# Interface mutations in a nanobody against a Spirurina C2 domain-containing protein

Target, a C2 domain-containing protein from Spirurina: MIYNILPLEDFPETIEEDDDDNDTISPNDKIMPTVPEGDTTCRIKLLRPELPPEIQPKNVADLHCAINVKERVEINGEKRLIQKRKTIHPEWNKDWDTGVVAGRVLQVVLLNGTTPVADATMRQQDIISKCKGENATHVWINLKPAGRILAQACHIFG

Starting nanobody, numbered sequentially along the chain: EVQLLESGGGEVQPGGSLRLSCAASGFTFKDYSMSWYRQAPGKQREWVSVISDPDIAVYAESVKGRFTISRDNAKNTLYLQMSSLRAEDTAVYYCARWKKPNPDNSADSWGQGTLVTVKP

Modelled complex:
């Protein structure tokens, strides 16, 4: 069974996903606002990538993922996505947990060695909406320019 | 109606450079991955490069390090900067839009092509 999660940006102002480390306009200089962790957990397990032949790497074992966790904030009336945590490099077939936070955005990047070859940006809530209780749900993460990642996701309360 | 119009082809000496452009209209350009293909005389069309946004570009092995794909979403224009050109780069170069979603890596729209000739 194939489930598709398309990267979906609901925000009309496209958010700069790659410039969030020093873009804060705080009166206290470089101090970034802290976003509280949520009370429930989003558990994700990345299972495997599927890439079409044109962009398939020579050695599939060199493929791995990075996840950027971004938060929606408002600075001087302007909505922005910022990244407060270091990029995460989850292993294939292992659970990775993060708190459920309103406005949280996940960017999943598929890399061949150090080179990004595809990515998807999605709201955490879109993943949660696919979950059916605490049992893992299979989802497909569609990537740009092409490809997809099979994942399992669940929403854990308490 | 989707329209893709290539320009910038011409004759060049080995080792030279050319920049190809593809003007796009009839769709929301920034939402689509855009690609270049080429077809040498007597050969099948082959994929050259694709770009989903300015930061993710993928290249065929034969052009890595010599060609750079880029796009200007404000001008609805796709580019291919070619350098260190070789005789085997002689081909008609095509701009193409990839499907969305693109489960089989196929283009759904094509330009008419621009000829690049690398003279021996």
């Amino acid at each position: 069974m194939i489930y598709n999660i398309l990267p979906l940006e609901d925000f009309p102002e496209t958010i700069e996903e790659d410039d969030d480390d020093n873009d804060t306009i705080s009166p206290n200089d470089k101090i970034m606002p802290t976003v509280p962790e949520g009370d429930t957990t989003c558990r994700i397990k990345l299972l495997r990538p599927e890439l079409p032949p044109e962009i398939q790497p020579k050695n599939v074992a060199d493929l791995h993922c990075a996840i950027n966790v971004k938060e929606r904030v408002e600075i001087n009336g302007e909505k922005r996505l910022i990244q407060k945590r270091k990029t995460i490099h989850p292993e294939w077939n292992k659970d990775w947990d993060t708190g459920v936070v309103a406005g949280r955005v996940l960017q999943v990047v598929l890399l061949n060695g150090t080179t990004p070859v595809a990515d998807a940006t999605m709201r955490q809530q879109d993943i949660i909406s696919k979950c059916k209780g605490e049992n893992a749900t299979h989802v497909w993460i569609n990537l740009k320019p092409a490809g997809r990642i099979l994942a399992q996701a669940c929403h854990i309360f308490g | 109606e989707v329209q893709l119009l290539e320009s910038g082809g011409g004759e060049v000496q080995p080792g030279g450079s050319l920049r190809l452009s593809c003007a796009a209209s009839g769709f929301t350009f920034k939402d689509y991955s855009m690609s270049w293909y080429r077809q040498a005389p007597g050969k099948q069309r082959e994929w050259v490069s694709v770009i989903s946004d300015p930061d993710i570009a993928v290249y065929a092995e034969s052009v890595k390090g010599r060609f750079t794909i880029s796009r200007d979403n404000a001008k609805n224009t796709l580019y291919l900067q070619m350098s260190s050109l070789r005789a085997e780069d002689t081909a008609v170069y095509y701009c193409a839009r990839w499907k969305k979603p693109n489960p089989d890596n196929s283009a759904d729209s094509w330009g008419q092509g621009t000829l690049v000739t690398v003279k021996p």

All structures and effects on binding described here are computed predictions, not measurements.

## CDR2 and its neighbours at target Lys144 and Pro145

Round 1 mutates binder Ser33 to Asp in CDR1 and Ser52 to Gly in CDR2. Both serines rest against target Pro145, and Ser52 also touches target Lys144. Relative to the starting design, the initial reference, predicted affinity is sharply lowered. The variant cannot be placed reliably on the target. A charge beside the proline or a loosened CDR2 could be responsible.

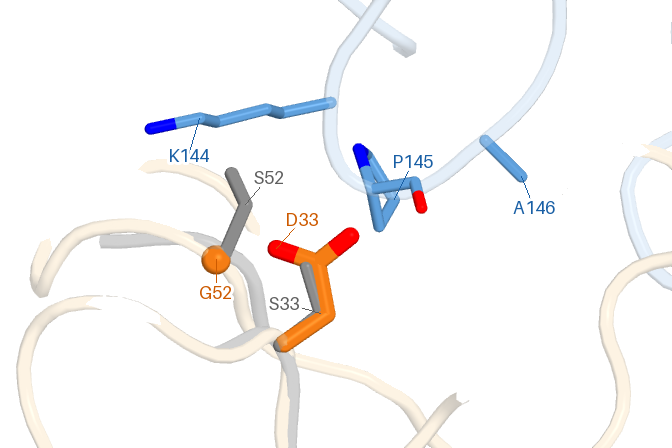
Ser33 to Asp and Ser52 to Gly overlaid on the reference pose, with old side chains gray, new ones orange and target Lys144, Pro145 and Ala146 blue. Here and below, any dashes link polar atoms that lie close in one sampled model; only those that persist from model to model count as bonds in the text.

Round 2 changes only binder Ser52 to Tyr, at the same loop contact. The binder is predicted to engage the target far less readily. No dependable pose emerges, plausibly because an aromatic ring does not fit the space that serine occupies.

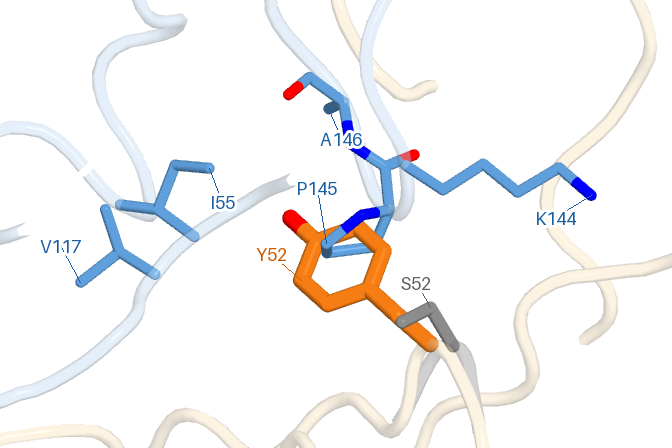
Ser52 to Tyr overlaid on the reference pose, near target Val117, Lys144 and Pro145.

Round 3 combines binder Ser52 to Val with Asn105 to Pro. Asn105, in CDR3, touches target Pro52 and hydrogen-bonds to target Glu54. The modelled interaction suffers greatly, and its geometry is uncertain. Branched valine may crowd the target loop, and proline cannot donate a hydrogen bond, but the two effects are not separated.

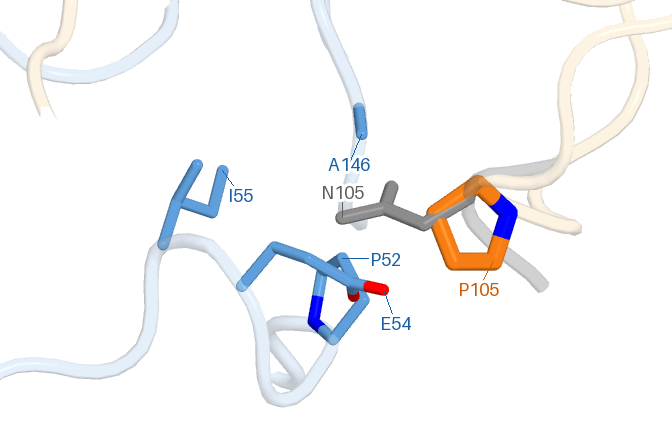
Asn105 to Pro overlaid on the reference pose, near target Pro52 and Glu54.

Round 4 mutates binder Val50 to Ala and Asp55 to Glu. Val50 lies against target Pro145, whereas Asp55 has no persistent partner. Applied to the reference, the pair favors predicted binding, and this variant becomes the reference. Ala50 still touches target Pro145 and Glu55 remains unengaged, so the contacts do not explain the gain.

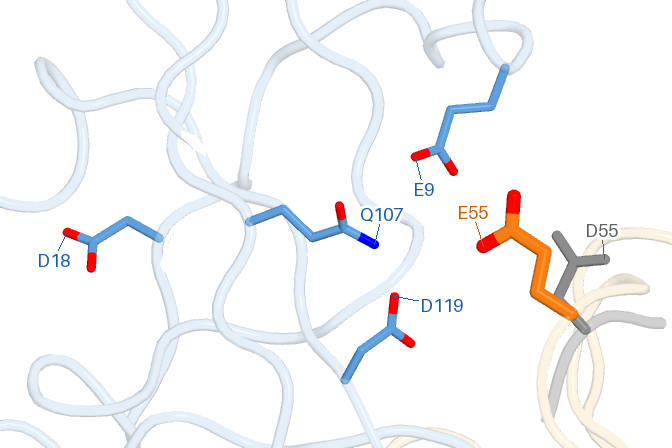
Asp55 to Glu, with target Glu9, Asp18, Gln107 and Asp119.

Round 5 pairs binder Ser52 to Gly with Trp98 to Phe. Both original residues meet target Pro145, and the CDR3 tryptophan also covers target Ala146. For this variant, computed affinity declines steeply. No new contacts can be assigned. Both mutations remove side-chain atoms, which may leave the target loop poorly supported.

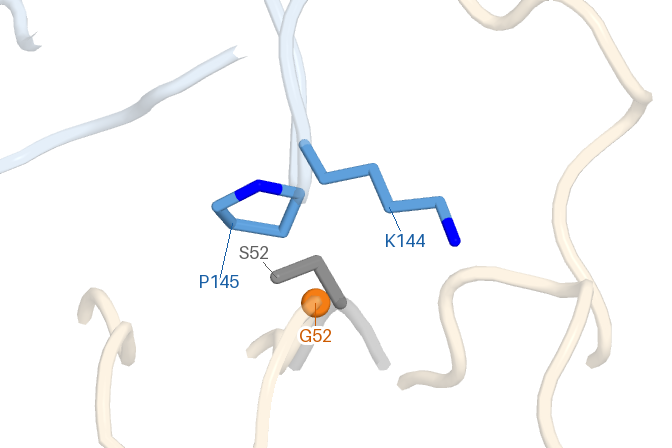
Ser52 to Gly, with target Lys144 and Pro145.

## CDR2 along the target strand, and the CDR3 contacts

Round 6 mutates binder Pro54 to Asn and Glu55 to Gly, replacing two residues without lasting target contacts. Predicted binding comes out stronger than for the reference, and both mutations are carried forward. Asn54 now hydrogen-bonds to target Asp119, and binder Asp53 gains contact with target Lys144, while Gly55 has no steady partner. The new bond, a more adaptable turn and less negative charge near target Asp119 may each contribute.

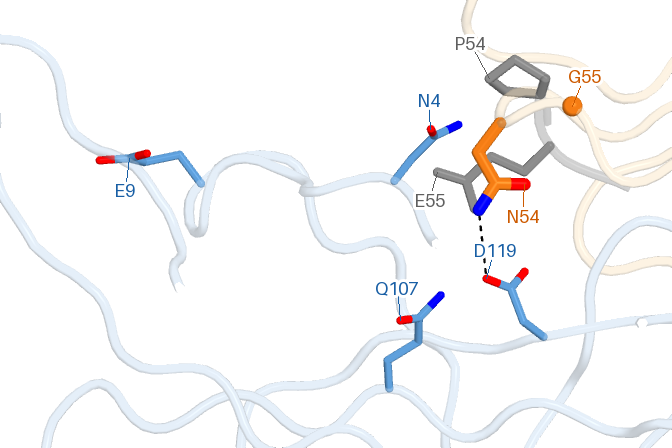
Pro54 to Asn and Glu55 to Gly, with target Gln107 and Asp119.

Round 7 considers binder Ser52 to Arg, facing target Lys144 and Pro145, and Asn105 to Asp, facing target Pro52 and Glu54. Expected affinity is greatly lowered relative to the reference. No trustworthy complex results. Each mutation would put like charges close together, and arginine also adds considerable bulk.

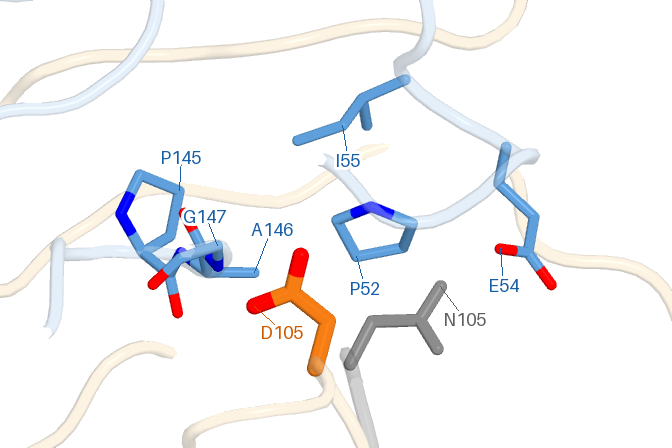
Asn105 to Asp overlaid on the reference pose, near target Pro52 and Glu54.

Round 8 mutates binder Ile56 to Asn and Val58 to Phe. Ile56 lies along the target strand from Pro116 to Asp119 and reaches Pro145, while Val58 touches target Ile55 and Val117. In the prediction, the nanobody now binds much less readily. Its placement is unresolved. Added polarity or a larger ring could each disrupt this largely nonpolar packing.

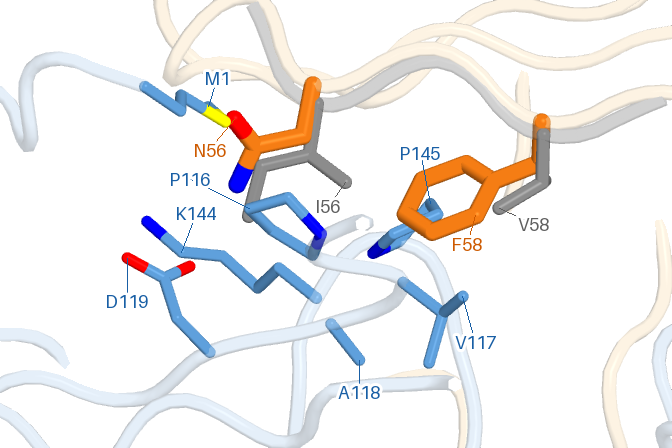
Ile56 to Asn and Val58 to Phe overlaid on the reference pose, beside target Pro116 through Asp119.

Round 9 combines binder Ile56 to Arg, on the same strand, with Asn105 to Lys, beside target Pro52 and Glu54. The computed interaction suffers severely, leaving no reliable pose. Although target Asp119 and Glu54 offer opposite charges, any attraction seems insufficient to offset the cost of accommodating these long side chains.

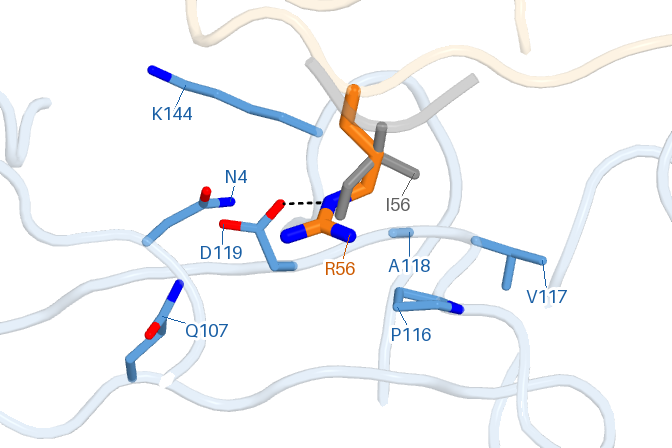
Ile56 to Arg, with target Pro116 through Asp119 and Lys144.

Round 10 isolates binder Ile56 to Asn at the strand contact. This mutation strongly disfavors predicted binding, and the binder has no well-defined position. It is therefore enough to cause a loss like that of round 8, leaving the effect of Phe58 unknown. Asparagine is only somewhat smaller than isoleucine, which suggests that hydrophobic character matters here.

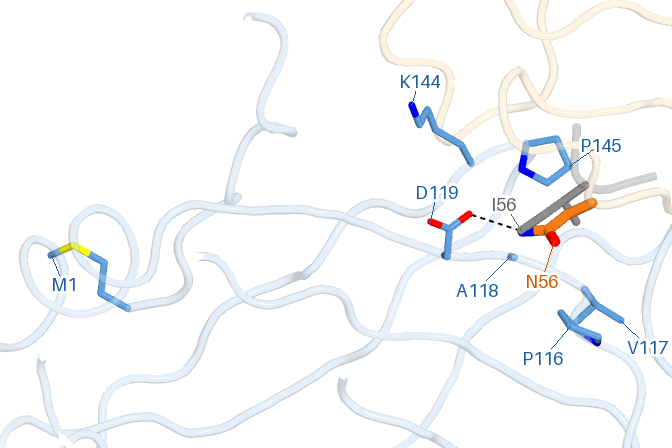
Ile56 to Asn, with target Pro116 through Asp119 and Pro145.

Round 11 pairs binder Ser52 to Arg, at target Lys144 and Pro145, with Pro101 to Lys, where the CDR3 proline rests on target Asn142. Modelled affinity declines sharply, and the new contacts cannot be determined. Crowding at binder position 52 would agree with round 2, although losing the proline might also unsettle CDR3.

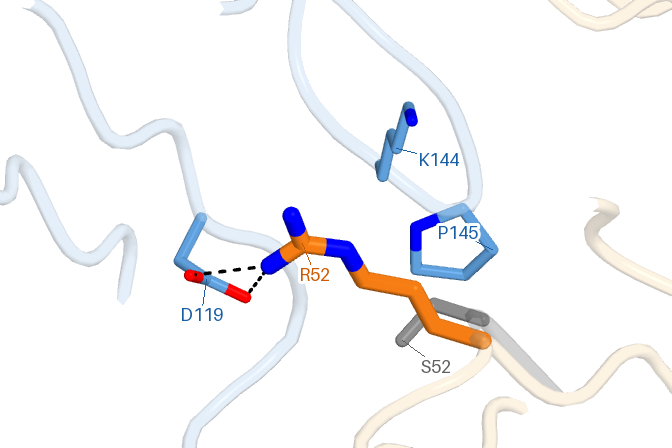
Ser52 to Arg, with target Asp119, Lys144 and Pro145.

Round 12 changes binder Asn105 to Ser, at the contact with target Pro52 and Glu54. Predicted binding comes out much stronger than for the reference, which this variant replaces. Ser105 keeps both the packing and the hydrogen bond, and binder framework residue Glu61 regains a contact with target Lys58 seen in the starting design. A shorter donor may let the surfaces settle together more easily, although the unchanged local contacts do not explain so large a gain.

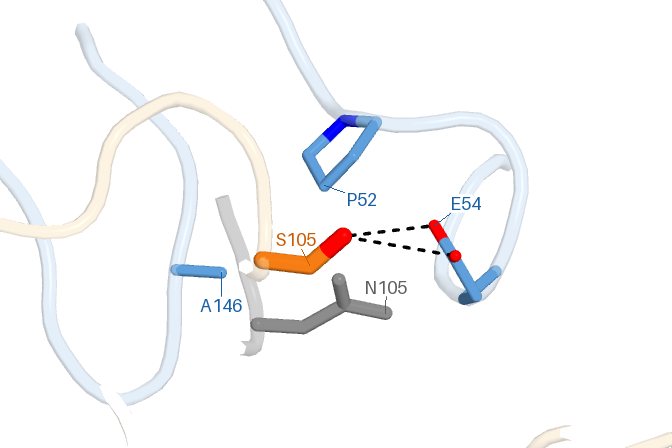
Asn105 to Ser, with target Pro52, Glu54 and Ala146.

## The surroundings of target Asp119 and Gly147

Round 13 considers binder Ile56 to Tyr and Trp98 to Glu. In the reference, Ile56 touches target Leu6 as well as the strand, and Trp98 covers target Pro145 and Ala146. Predicted affinity is greatly lowered, with no credible binding geometry. Tyrosine may be too large for its site, and glutamate is probably a poor substitute for a broad ring against nonpolar residues.

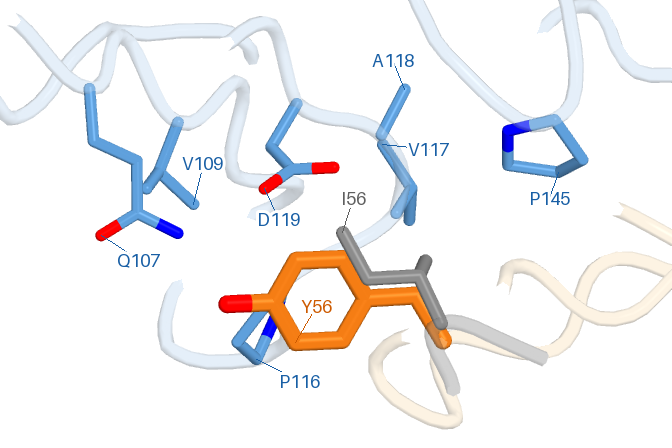
Ile56 to Tyr, with target Gln107, Val109 and Pro116 through Asp119.

Round 14 combines binder Ile56 to Asn, at the strand, with Asn102 to Asp. The backbone of Asn102 hydrogen-bonds to that of target Gly147. The variant is expected to bind far less readily and cannot be positioned with confidence. Since Asn56 alone causes a large loss in round 10, this says little about Asp102.

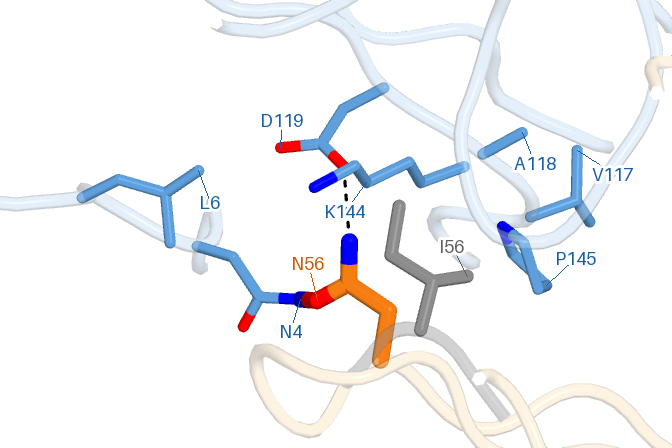
Ile56 to Asn, with target Leu6, Val117, Ala118 and Asp119.

Round 15 mutates binder Asn54 to Tyr, replacing a hydrogen-bond partner of target Asp119. The predicted interaction suffers, and the reference is retained. Tyr54 only grazes Asp119, and the hydrogen bond is gone. This supports the inference that a short amide suits the position and contributes to the gain in round 6.

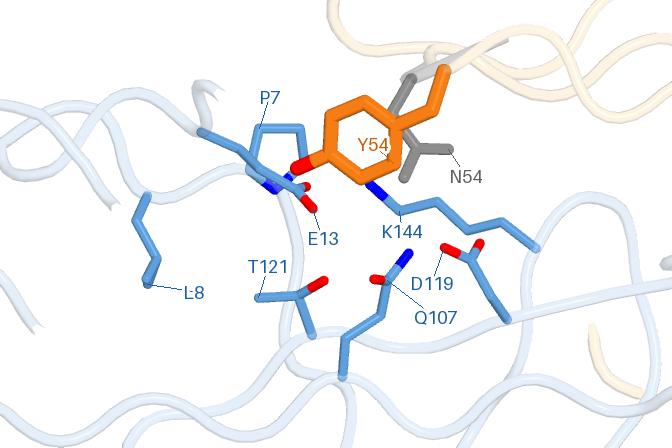
Asn54 to Tyr, with target Gln107, Asp119 and Thr121.

## The interface as a whole

The best design is the round 12 variant, which carries Val50 to Ala, Pro54 to Asn, Asp55 to Gly (by way of Glu) and Asn105 to Ser. Its interface is confidently modelled, and its predicted binding is far stronger than that of the starting design.

Final nanobody: EVQLLESGGGEVQPGGSLRLSCAASGFTFKDYSMSWYRQAPGKQREWVSAISDNGIAVYAESVKGRFTISRDNAKNTLYLQMSSLRAEDTAVYYCARWKKPNPDSSADSWGQGTLVTVKP

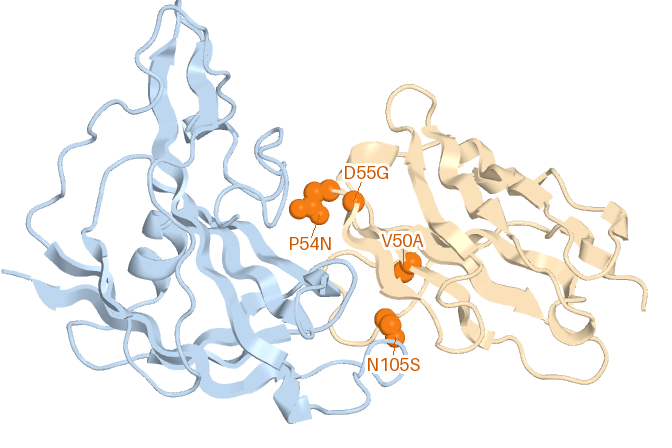
The final complex, with the target pale blue, the binder pale orange and side chains that differ from the start as orange spheres.

The predictions favor close, mostly nonpolar packing on two target features. The Pro116 to Asp119 strand takes aliphatic side chains, supplied by binder Ile56 and Val58. The Lys144 to Ala146 loop takes small residues at binder positions 33 and 52, both serine, beside the broad ring of Trp98. Single mutations support the roles of Ser52 and Ile56, while the evidence for the others comes from paired changes.

Around this core, the predictions favor short hydrogen-bond donors facing acidic residues: binder Asn54 for target Asp119, and binder Ser105 for target Glu54. The best design also has a salt bridge from binder Asp53 to target Lys144, packing of binder Trp47 against target Glu54 and Ile55, and backbone hydrogen bonds from CDR3 to target Gly147.

The clearest changes to avoid are bulk at binder position 52, polarity at 56 and loss of the hydrogen bond at 54. Glycine at 52, replacement of Trp98, and proline or a charge at 105 also warrant caution, although each appears only alongside another mutation.